How does a protein grip a surface that mixes greasy side chains with small polar ones? Hydrophobic groups gain from being buried, while hydroxyls and backbone amides give up water and need new partners in return. That is the problem at our site, a patch of helix, strand and loop on a YokE-like PH domain-containing protein from a Poribacteria bacterium.

The target sequence: MAEFEYFPEHIRKTVLEHITPDEKIEMCFIAGSSISFSKDFVIITSKRVMVVDERTMGYLGKLYVNIKENVLIEDIESIKIYKSPINRLFRQASIGLKVDRYEYLINNGSAGEINKAVKLINEIRQKLVKN

The starting nanobody: EVQLVESGGGLVQPGGSLRLSCAASGGTISNSIVGWFRQAPGKEREFVAAISPSDGSTAYADSVKGRFTISADNSKNTAYLQMNSLKPEDTAVYYCAKMENFFNADWGQGTLVTVSS

Co-folded model of the target and the binder:
């Protein structure tokens, strides 16, 4: 499912500026919640997982793109799925990506998208090891 | 259009109790998730409790578990938050939300709860 073309232009430009020309976008989705006033754009490429959001700053309300996470898939040691109490009510989940001593989070995606993302990341990890 | 009206806030001493009500009109709560959120001065709005009125499933923030109880009365189209053993850190504006999914919510205007000696 290729939904990247439907992301806002400034999000798309920022993502493309931070990946290499040979990187392919394999999956993307929106995570977060209007309840917590969060909206995270999640992009999974052939090499990395990026999480970006929009921020406003200054009295003019100028939008800018914030890169919350930029994790190379080859560095991921393990993946955990988390479900908070409110996640269960909304059929949501979160992913923890373990890299060395740190855990990078993708919070509050739909359970279906989270499961697909975990499967895809693991498939890419196996490809990178075999190369 | 859905309207949510919170009531029951006020000033209470530590250890006290309050019961908040969230009355909905212009839509039913039985087909959605209804929740309570709070915002203290200088902090972001945070989750407190939520209920699915159709099956009675509930969720609580760790900070309120065991002290707060959410409930719903579908016949009155109203959700309730029973707050016991109140602490100063519970001081906040409490908001009710009706949520069909996590991206779409209708919010009430809020009711102030002050816990102070």
């Amino acid at each position: 499912m290729a939904e990247f073309e439907y992301f806002p232009e400034h999000i798309r430009k920022t993502v493309l500026e931070h990946i290499t020309p040979d990187e392919k976008i394999e999956m993307c989705f929106i995570a977060g919640s209007s309840i917590s006033f969060s909206k995270d754009f999640v992009i999974i490429t052939s090499k990395r997982v990026m999480v970006v959001d929009e921020r406003t700053m200054g009295y003019l309300g100028k939008l800018y793109v914030n890169i919350k996470e930029n994790v190379l898939i080859e560095d991921i040691e393990s993946i955990k799925i988390y479900k908070s109490p409110i996640n269960r009510l909304f059929r949501q989940a979160s992913i923890g990506l373990k890299v060395d001593r740190y855990e990078y989070l993708i919070n509050n995606g739909s359970a279906g998208e989270i499961n697909k993302a975990v499967k895809l990341i693991n498939e890419i990890r196996q490809k990178l090891v075999k190369n | 259009e859905v309207q949510l009206v919170e009531s029951g806030g006020g000033l209470v001493q530590p250890g006290g109790s309050l019961r908040l009500s969230c009355a909905a009109s212009g839509g039913t709560i039985s087909n959605s998730i209804v929740g309570w959120f709070r915002q203290a001065p200088g902090k972001e709005r945070e989750f407190v409790a939520a209920i699915s009125p159709s099956d009675g499933s509930t969720a609580y923030a760790d900070s309120v578990k065991g002290r707060f109880t959410i409930s719903a009365d579908n016949s009155k189209n109203t959700a309730y938050l029973q707050m016991n053993s109140l602490k100063p850190e519970d001081t906040a504006v409490y908001y009710c939300a009706k949520m069909e999914n996590f991206f779409n919510a209708d919010w009430g205007q809020g009711t102030l709860v002050t816990v102070s000696s």

The structures here are models, so every effect on binding is a prediction rather than a measurement. Nanobody residues are numbered sequentially along the chain, and all mutations are in the nanobody. Each design is compared with the baseline, the best so far. At first that is the starting sequence, which the model cannot place reliably on the target.

Does A59->M + N101->D weaken or strengthen binding?

Prediction: It weakens it. The pair lengthens a CDR2 side chain and puts a negative charge in CDR3. With neither design placed reliably, contacts cannot tell us which mutation is responsible.

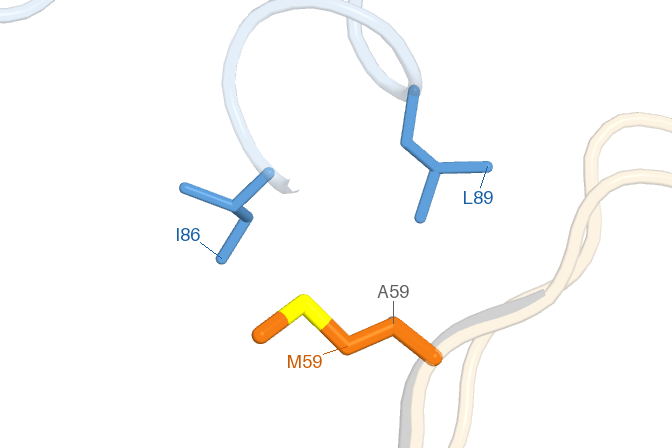
A59->M near target I86 and L89, with the old binder laid onto the new pose; in close-ups, old side chains are gray, new ones orange and target residues blue. Each close-up shows one of several predicted models, with close polar atoms joined by dashes; the text goes by what most predictions agree on, which may be fewer bonds.

Should we worry that F103->N might wreck binding?

Prediction: No, it seems to leave binding about where it was. A CDR3 aromatic ring becomes a small polar amide, but the placement is uncertain before and after, so we learn little about what the ring does.

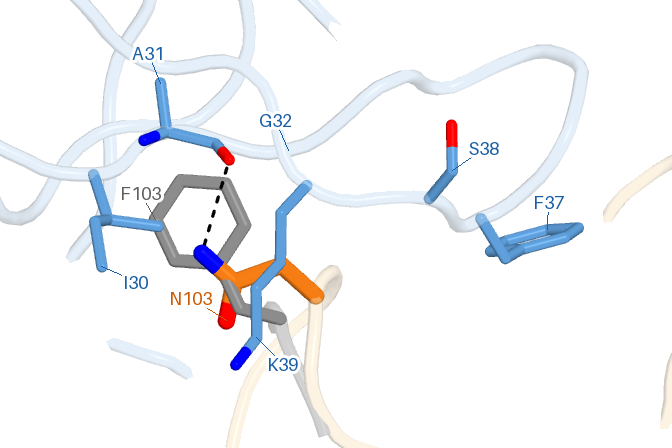
F103->N with target I30, G32, F37 and K39, the old binder laid onto the new pose.

Can you tell me whether A50->I + N104->D improves affinity?

Prediction: No, affinity drops. CDR2 gains branched bulk and CDR3 an acid. There is still no dependable binding geometry to explain the loss, and we keep the starting sequence.

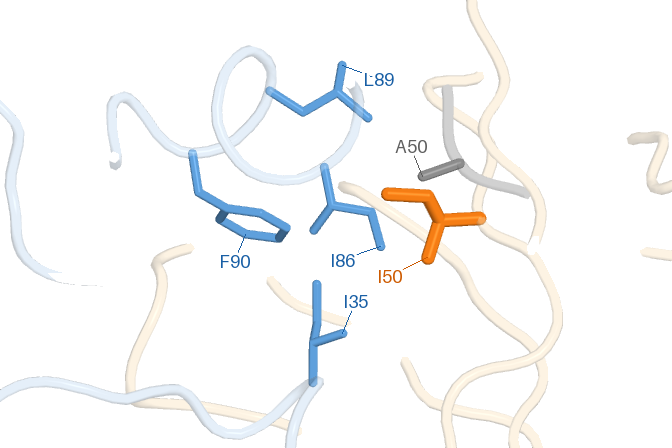
A50->I with target I35, I86, L89 and F90.

How does A50->R + N104->E stack up against the baseline?

Prediction: Behind it, with the placement again unresolved. Both this pair and the previous one enlarge residue 50 and make residue 104 acidic, so either feature could be at fault.

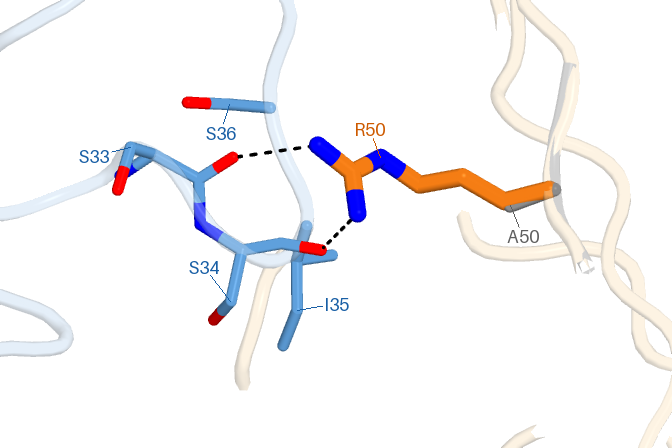
A50->R with target S33 through S36, the old binder laid onto the new pose.

Does I33->E cost us anything in binding?

Prediction: Yes, it costs binding. A hydrophobic CDR1 side chain becomes a carboxylate, which is expensive to bury. That is a plausible cause, though we have no trustworthy contacts to check it against.

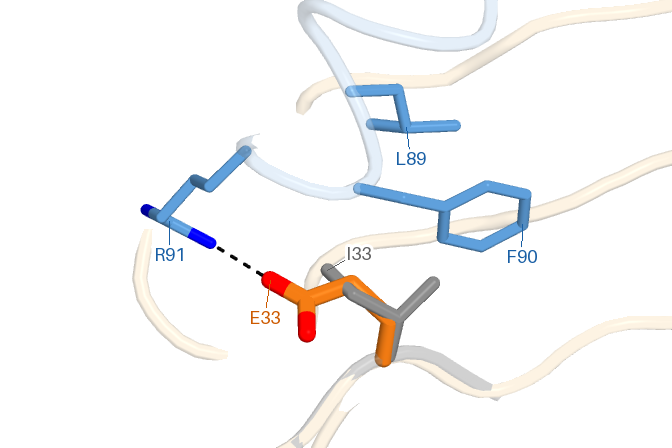
I33->E with target L89, F90 and R91, the old binder laid onto the new pose.

Where does T58->S stand relative to the baseline?

Prediction: Ahead of it. This CDR2 mutation removes a methyl group and keeps the hydroxyl, and the model now settles on a placement, with S58 just grazing L89 in the target's helix. So light a contact hardly explains the gain; perhaps the unbranched side chain lets CDR2 sit more comfortably. We carry S58 forward.

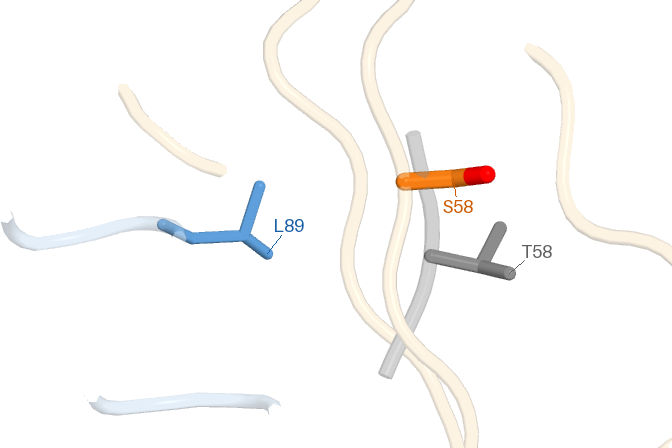
T58->S beside target L89.

Is A50->M + F103->S likely to strengthen binding or weaken it?

Prediction: It weakens it greatly. In the baseline, binder A50 brushes target L89, and binder F103 rests against target I30 and G32 on a strand. With one enlarged and the other stripped of its ring, the model can no longer place the nanobody with confidence.

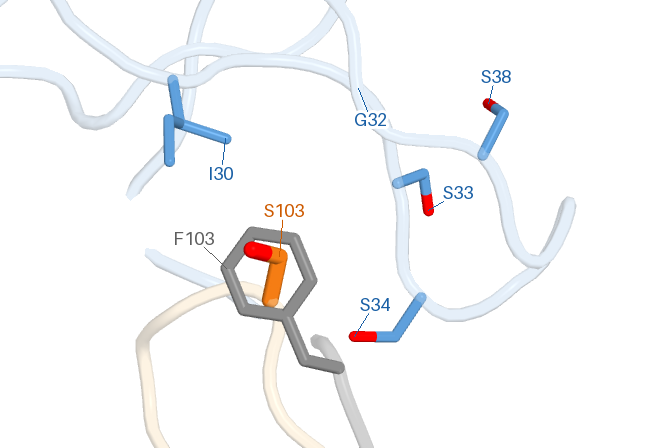
F103->S with target I30, G32, S33, S34 and S38.

Is there reason to fear that F103->S alone harms binding?

Prediction: Yes, binding worsens, though less than with the pair. The reliable placement disappears again, suggesting that the ring's cover over target I30 and G32 matters once there is a defined interface to lose. The milder drop also implies that M50 adds harm of its own.

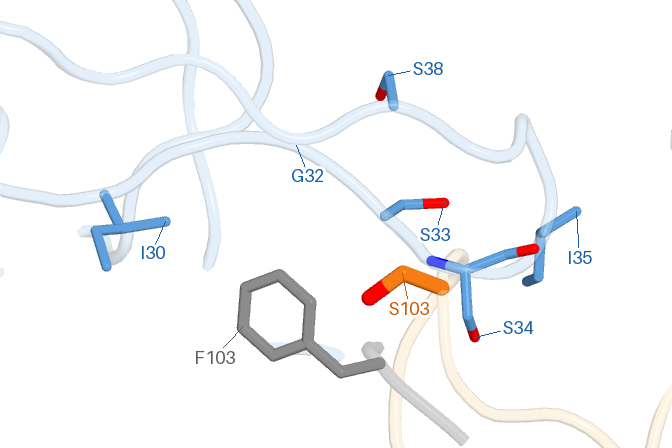
F103->S with target I30, G32 and neighbors, the variant laid onto the earlier design's pose.

Would you say A105->L improves affinity?

Prediction: No, affinity is about steady. In CDR3, leucine presses against target S34, which alanine only skims. Binder F37 and F47 pick up target F37 and I35, respectively, and binder A59 trades target L89 for I86, while binder F102 loses target S33. The rearrangement brings no clear benefit, so A105 stays.

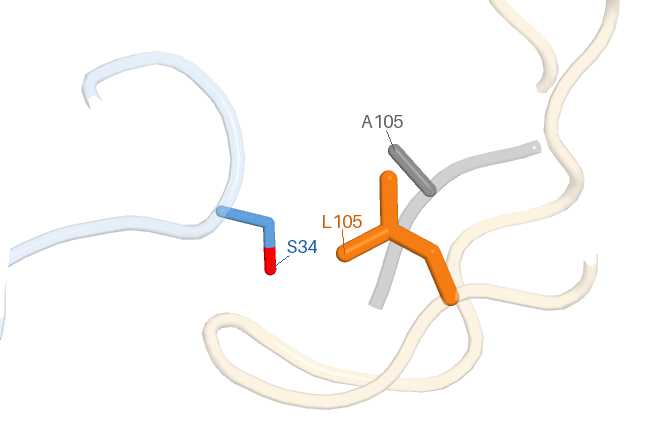
A105->L beside target S34.

How does M99->F compare with the baseline?

Prediction: Roughly level. Methionine at this CDR3 position lies against target I35 and F90, and so does phenylalanine. A flexible chain and a ring apparently cover this greasy spot about equally well, and we keep M99.

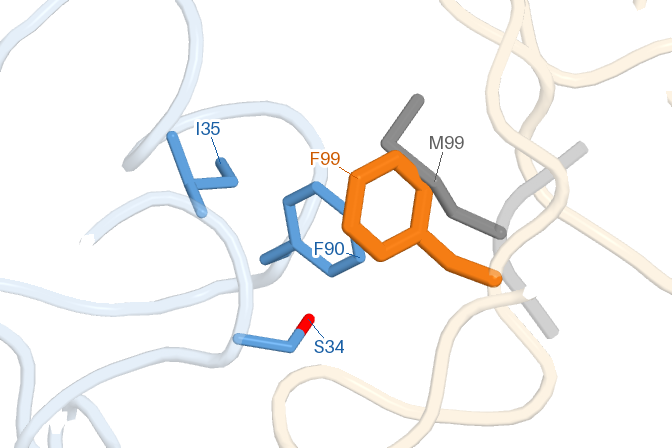
M99->F with target S34, I35 and F90.

Do we give up any binding with F102->V + F103->L?

Prediction: No, we gain a great deal. Both CDR3 rings become smaller aliphatic groups, and the nanobody shifts on the target. Binder F102 sat against target S33, F90 and Q92; V102 instead lies along target S34, I35, S36 and F37, keeping a backbone-to-backbone hydrogen bond with S34 while another bond to that residue disappears. Residue 103 leaves target I30 and G32 for target F37.

Elsewhere, binder F47 reaches target I35, binder N101 meets target S34, and binder A59 moves from target L89 to I86. The slimmer CDR3 may fit the target's loop better, but we cannot divide the credit. Both mutations join the baseline.

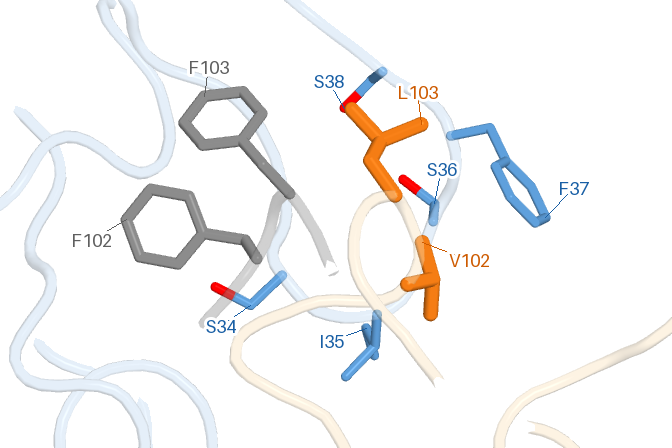
F102->V + F103->L with target S34 through S38, the old binder laid onto the new pose.

Where does S58->T leave us relative to the baseline?

Prediction: Far behind it. With the methyl group restored, residue 58 loses its faint touch on target L89 and holds no consistent contact, and the nanobody shifts. Serine now beats threonine with two different CDR3 sequences, probably through an effect on how the binder seats itself.

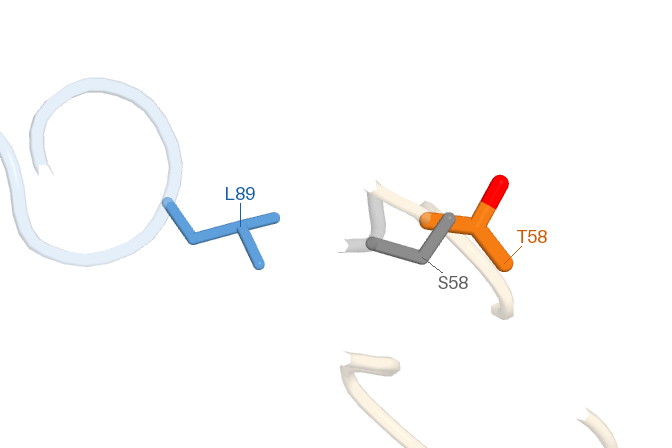
S58->T near target L89.

Which way does V102->P + L103->F move binding, weaker or stronger?

Prediction: Much weaker. P102 turns to target S33, F90 and Q92, still hydrogen bonding with S34, and F103 leaves target F37 for I30, A31 and G32. Binder N101 loses target S34. The pattern resembles the one before CDR3 was slimmed, so the loss may reflect giving up the newer fit. Proline also restricts the backbone, but its effect is not isolated here.

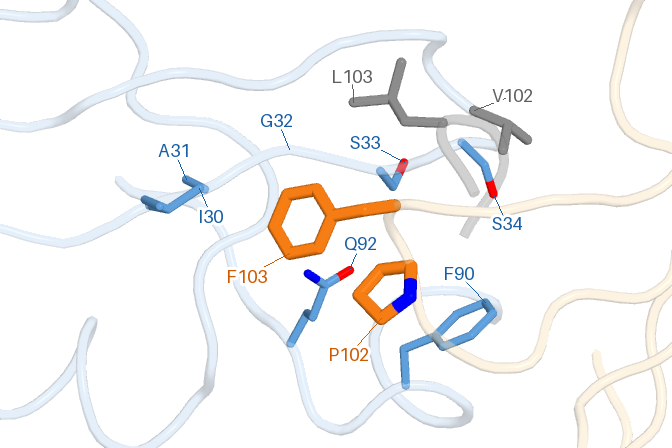
V102->P + L103->F with target I30 through S34, F90 and Q92, the old binder laid onto the new pose.

Should we be nervous about what M99->W + V102->F does to binding?

Prediction: No, it should enhance it. Binder M99 now has only target F90 as a partner; W99 keeps it, adds target F37 and hydrogen bonds to the backbone of target S34. Tryptophan offers both a broad ring and an NH donor, a plausible match for this mixed surface.

Residue 102 trades its run along target S34 to F37 for A31, G32 and Q92, and its backbone still hydrogen bonds to S34. Binder L103 moves from target F37 to G32, binder F37 and A105 close onto target F37, and binder N101 lets go of target S34. Neither mutation is tested alone, and both go forward.

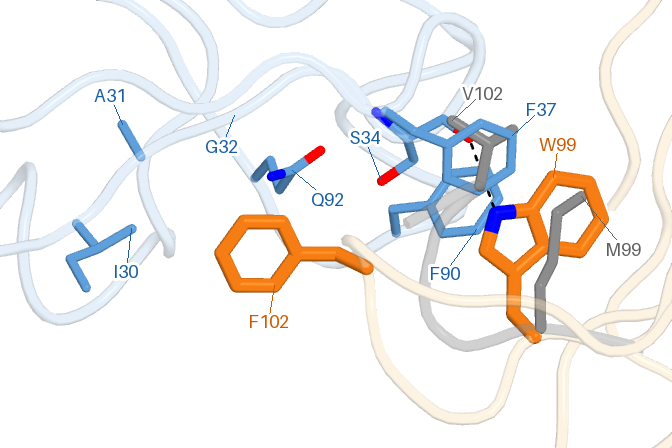
M99->W + V102->F with target A31, G32, S34, F37, F90 and Q92, the old binder laid onto the new pose.

Can you say whether L103->F + N104->Q raises affinity?

Prediction: No, it stays about the same. F103 keeps leucine's contacts with target G32 and K39 and adds I30 and A31, while residue 104 only brushes target F37 either way. Binder F102, however, gains target S110 at the price of A31, G32 and its hydrogen bond to S34. The neighboring rings may be competing for the same surface, and the baseline stands.

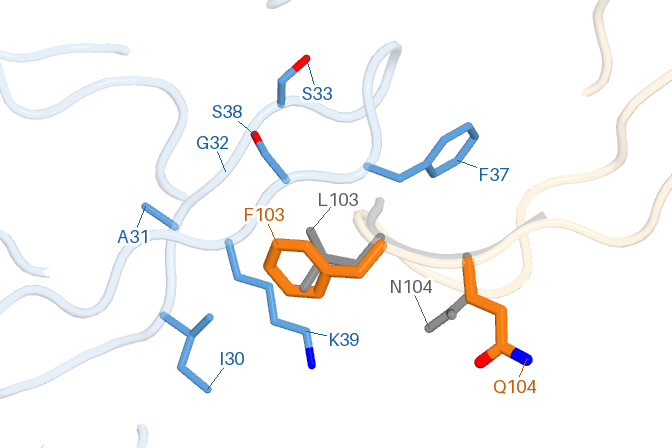
L103->F + N104->Q with target I30, A31, G32, F37 and K39.

The best design overall therefore carries T58->S + M99->W + F103->L, with residue 102 back at its original phenylalanine. It is predicted to bind far better than the start, though confidence in its modeled interface is only moderate.

The final sequence: EVQLVESGGGLVQPGGSLRLSCAASGGTISNSIVGWFRQAPGKEREFVAAISPSDGSSAYADSVKGRFTISADNSKNTAYLQMNSLKPEDTAVYYCAKWENFLNADWGQGTLVTVSS

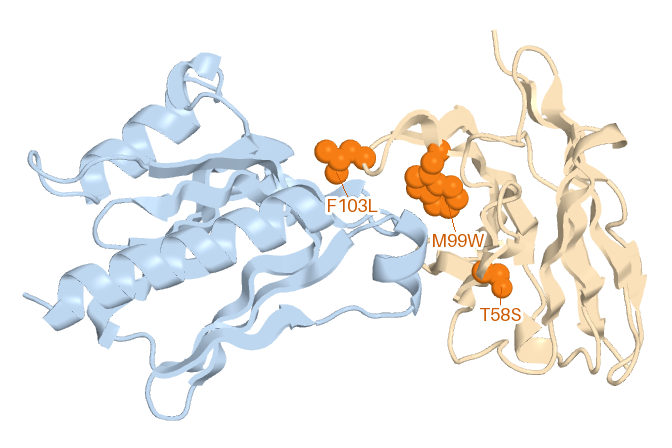
The final complex, with the target pale blue, the binder pale orange and side chains that differ from the start as orange spheres.

So what does this target want? The predictions favor hydrophobic cover with a few well-placed hydrogen bonds. On the target's helix, binder I33 covers L89 and F90, and binder A59 meets P85 and I86. The framework supplies aromatics: binder F47 lies against target I35 and I86, binder F37 against target I35 and F37, and binder W107, along with CDR3's A105, against target F37.

In CDR3, the favored combination has tryptophan at 99 spanning target F37 and F90, phenylalanine at 102 over target A31, G32 and Q92, and leucine at 103 against target G32 and K39. Target S34 takes hydrogen bonds from both W99 and the backbone of F102. In CDR2, position 58 is best as serine.

The predictions argue against threonine at 58, glutamate at 33 and serine at 103. Be wary also of bulk at 50, acids at 101 or 104, methionine at 59 and proline at 102, remembering that each of these fares poorly only in designs that carry a second mutation.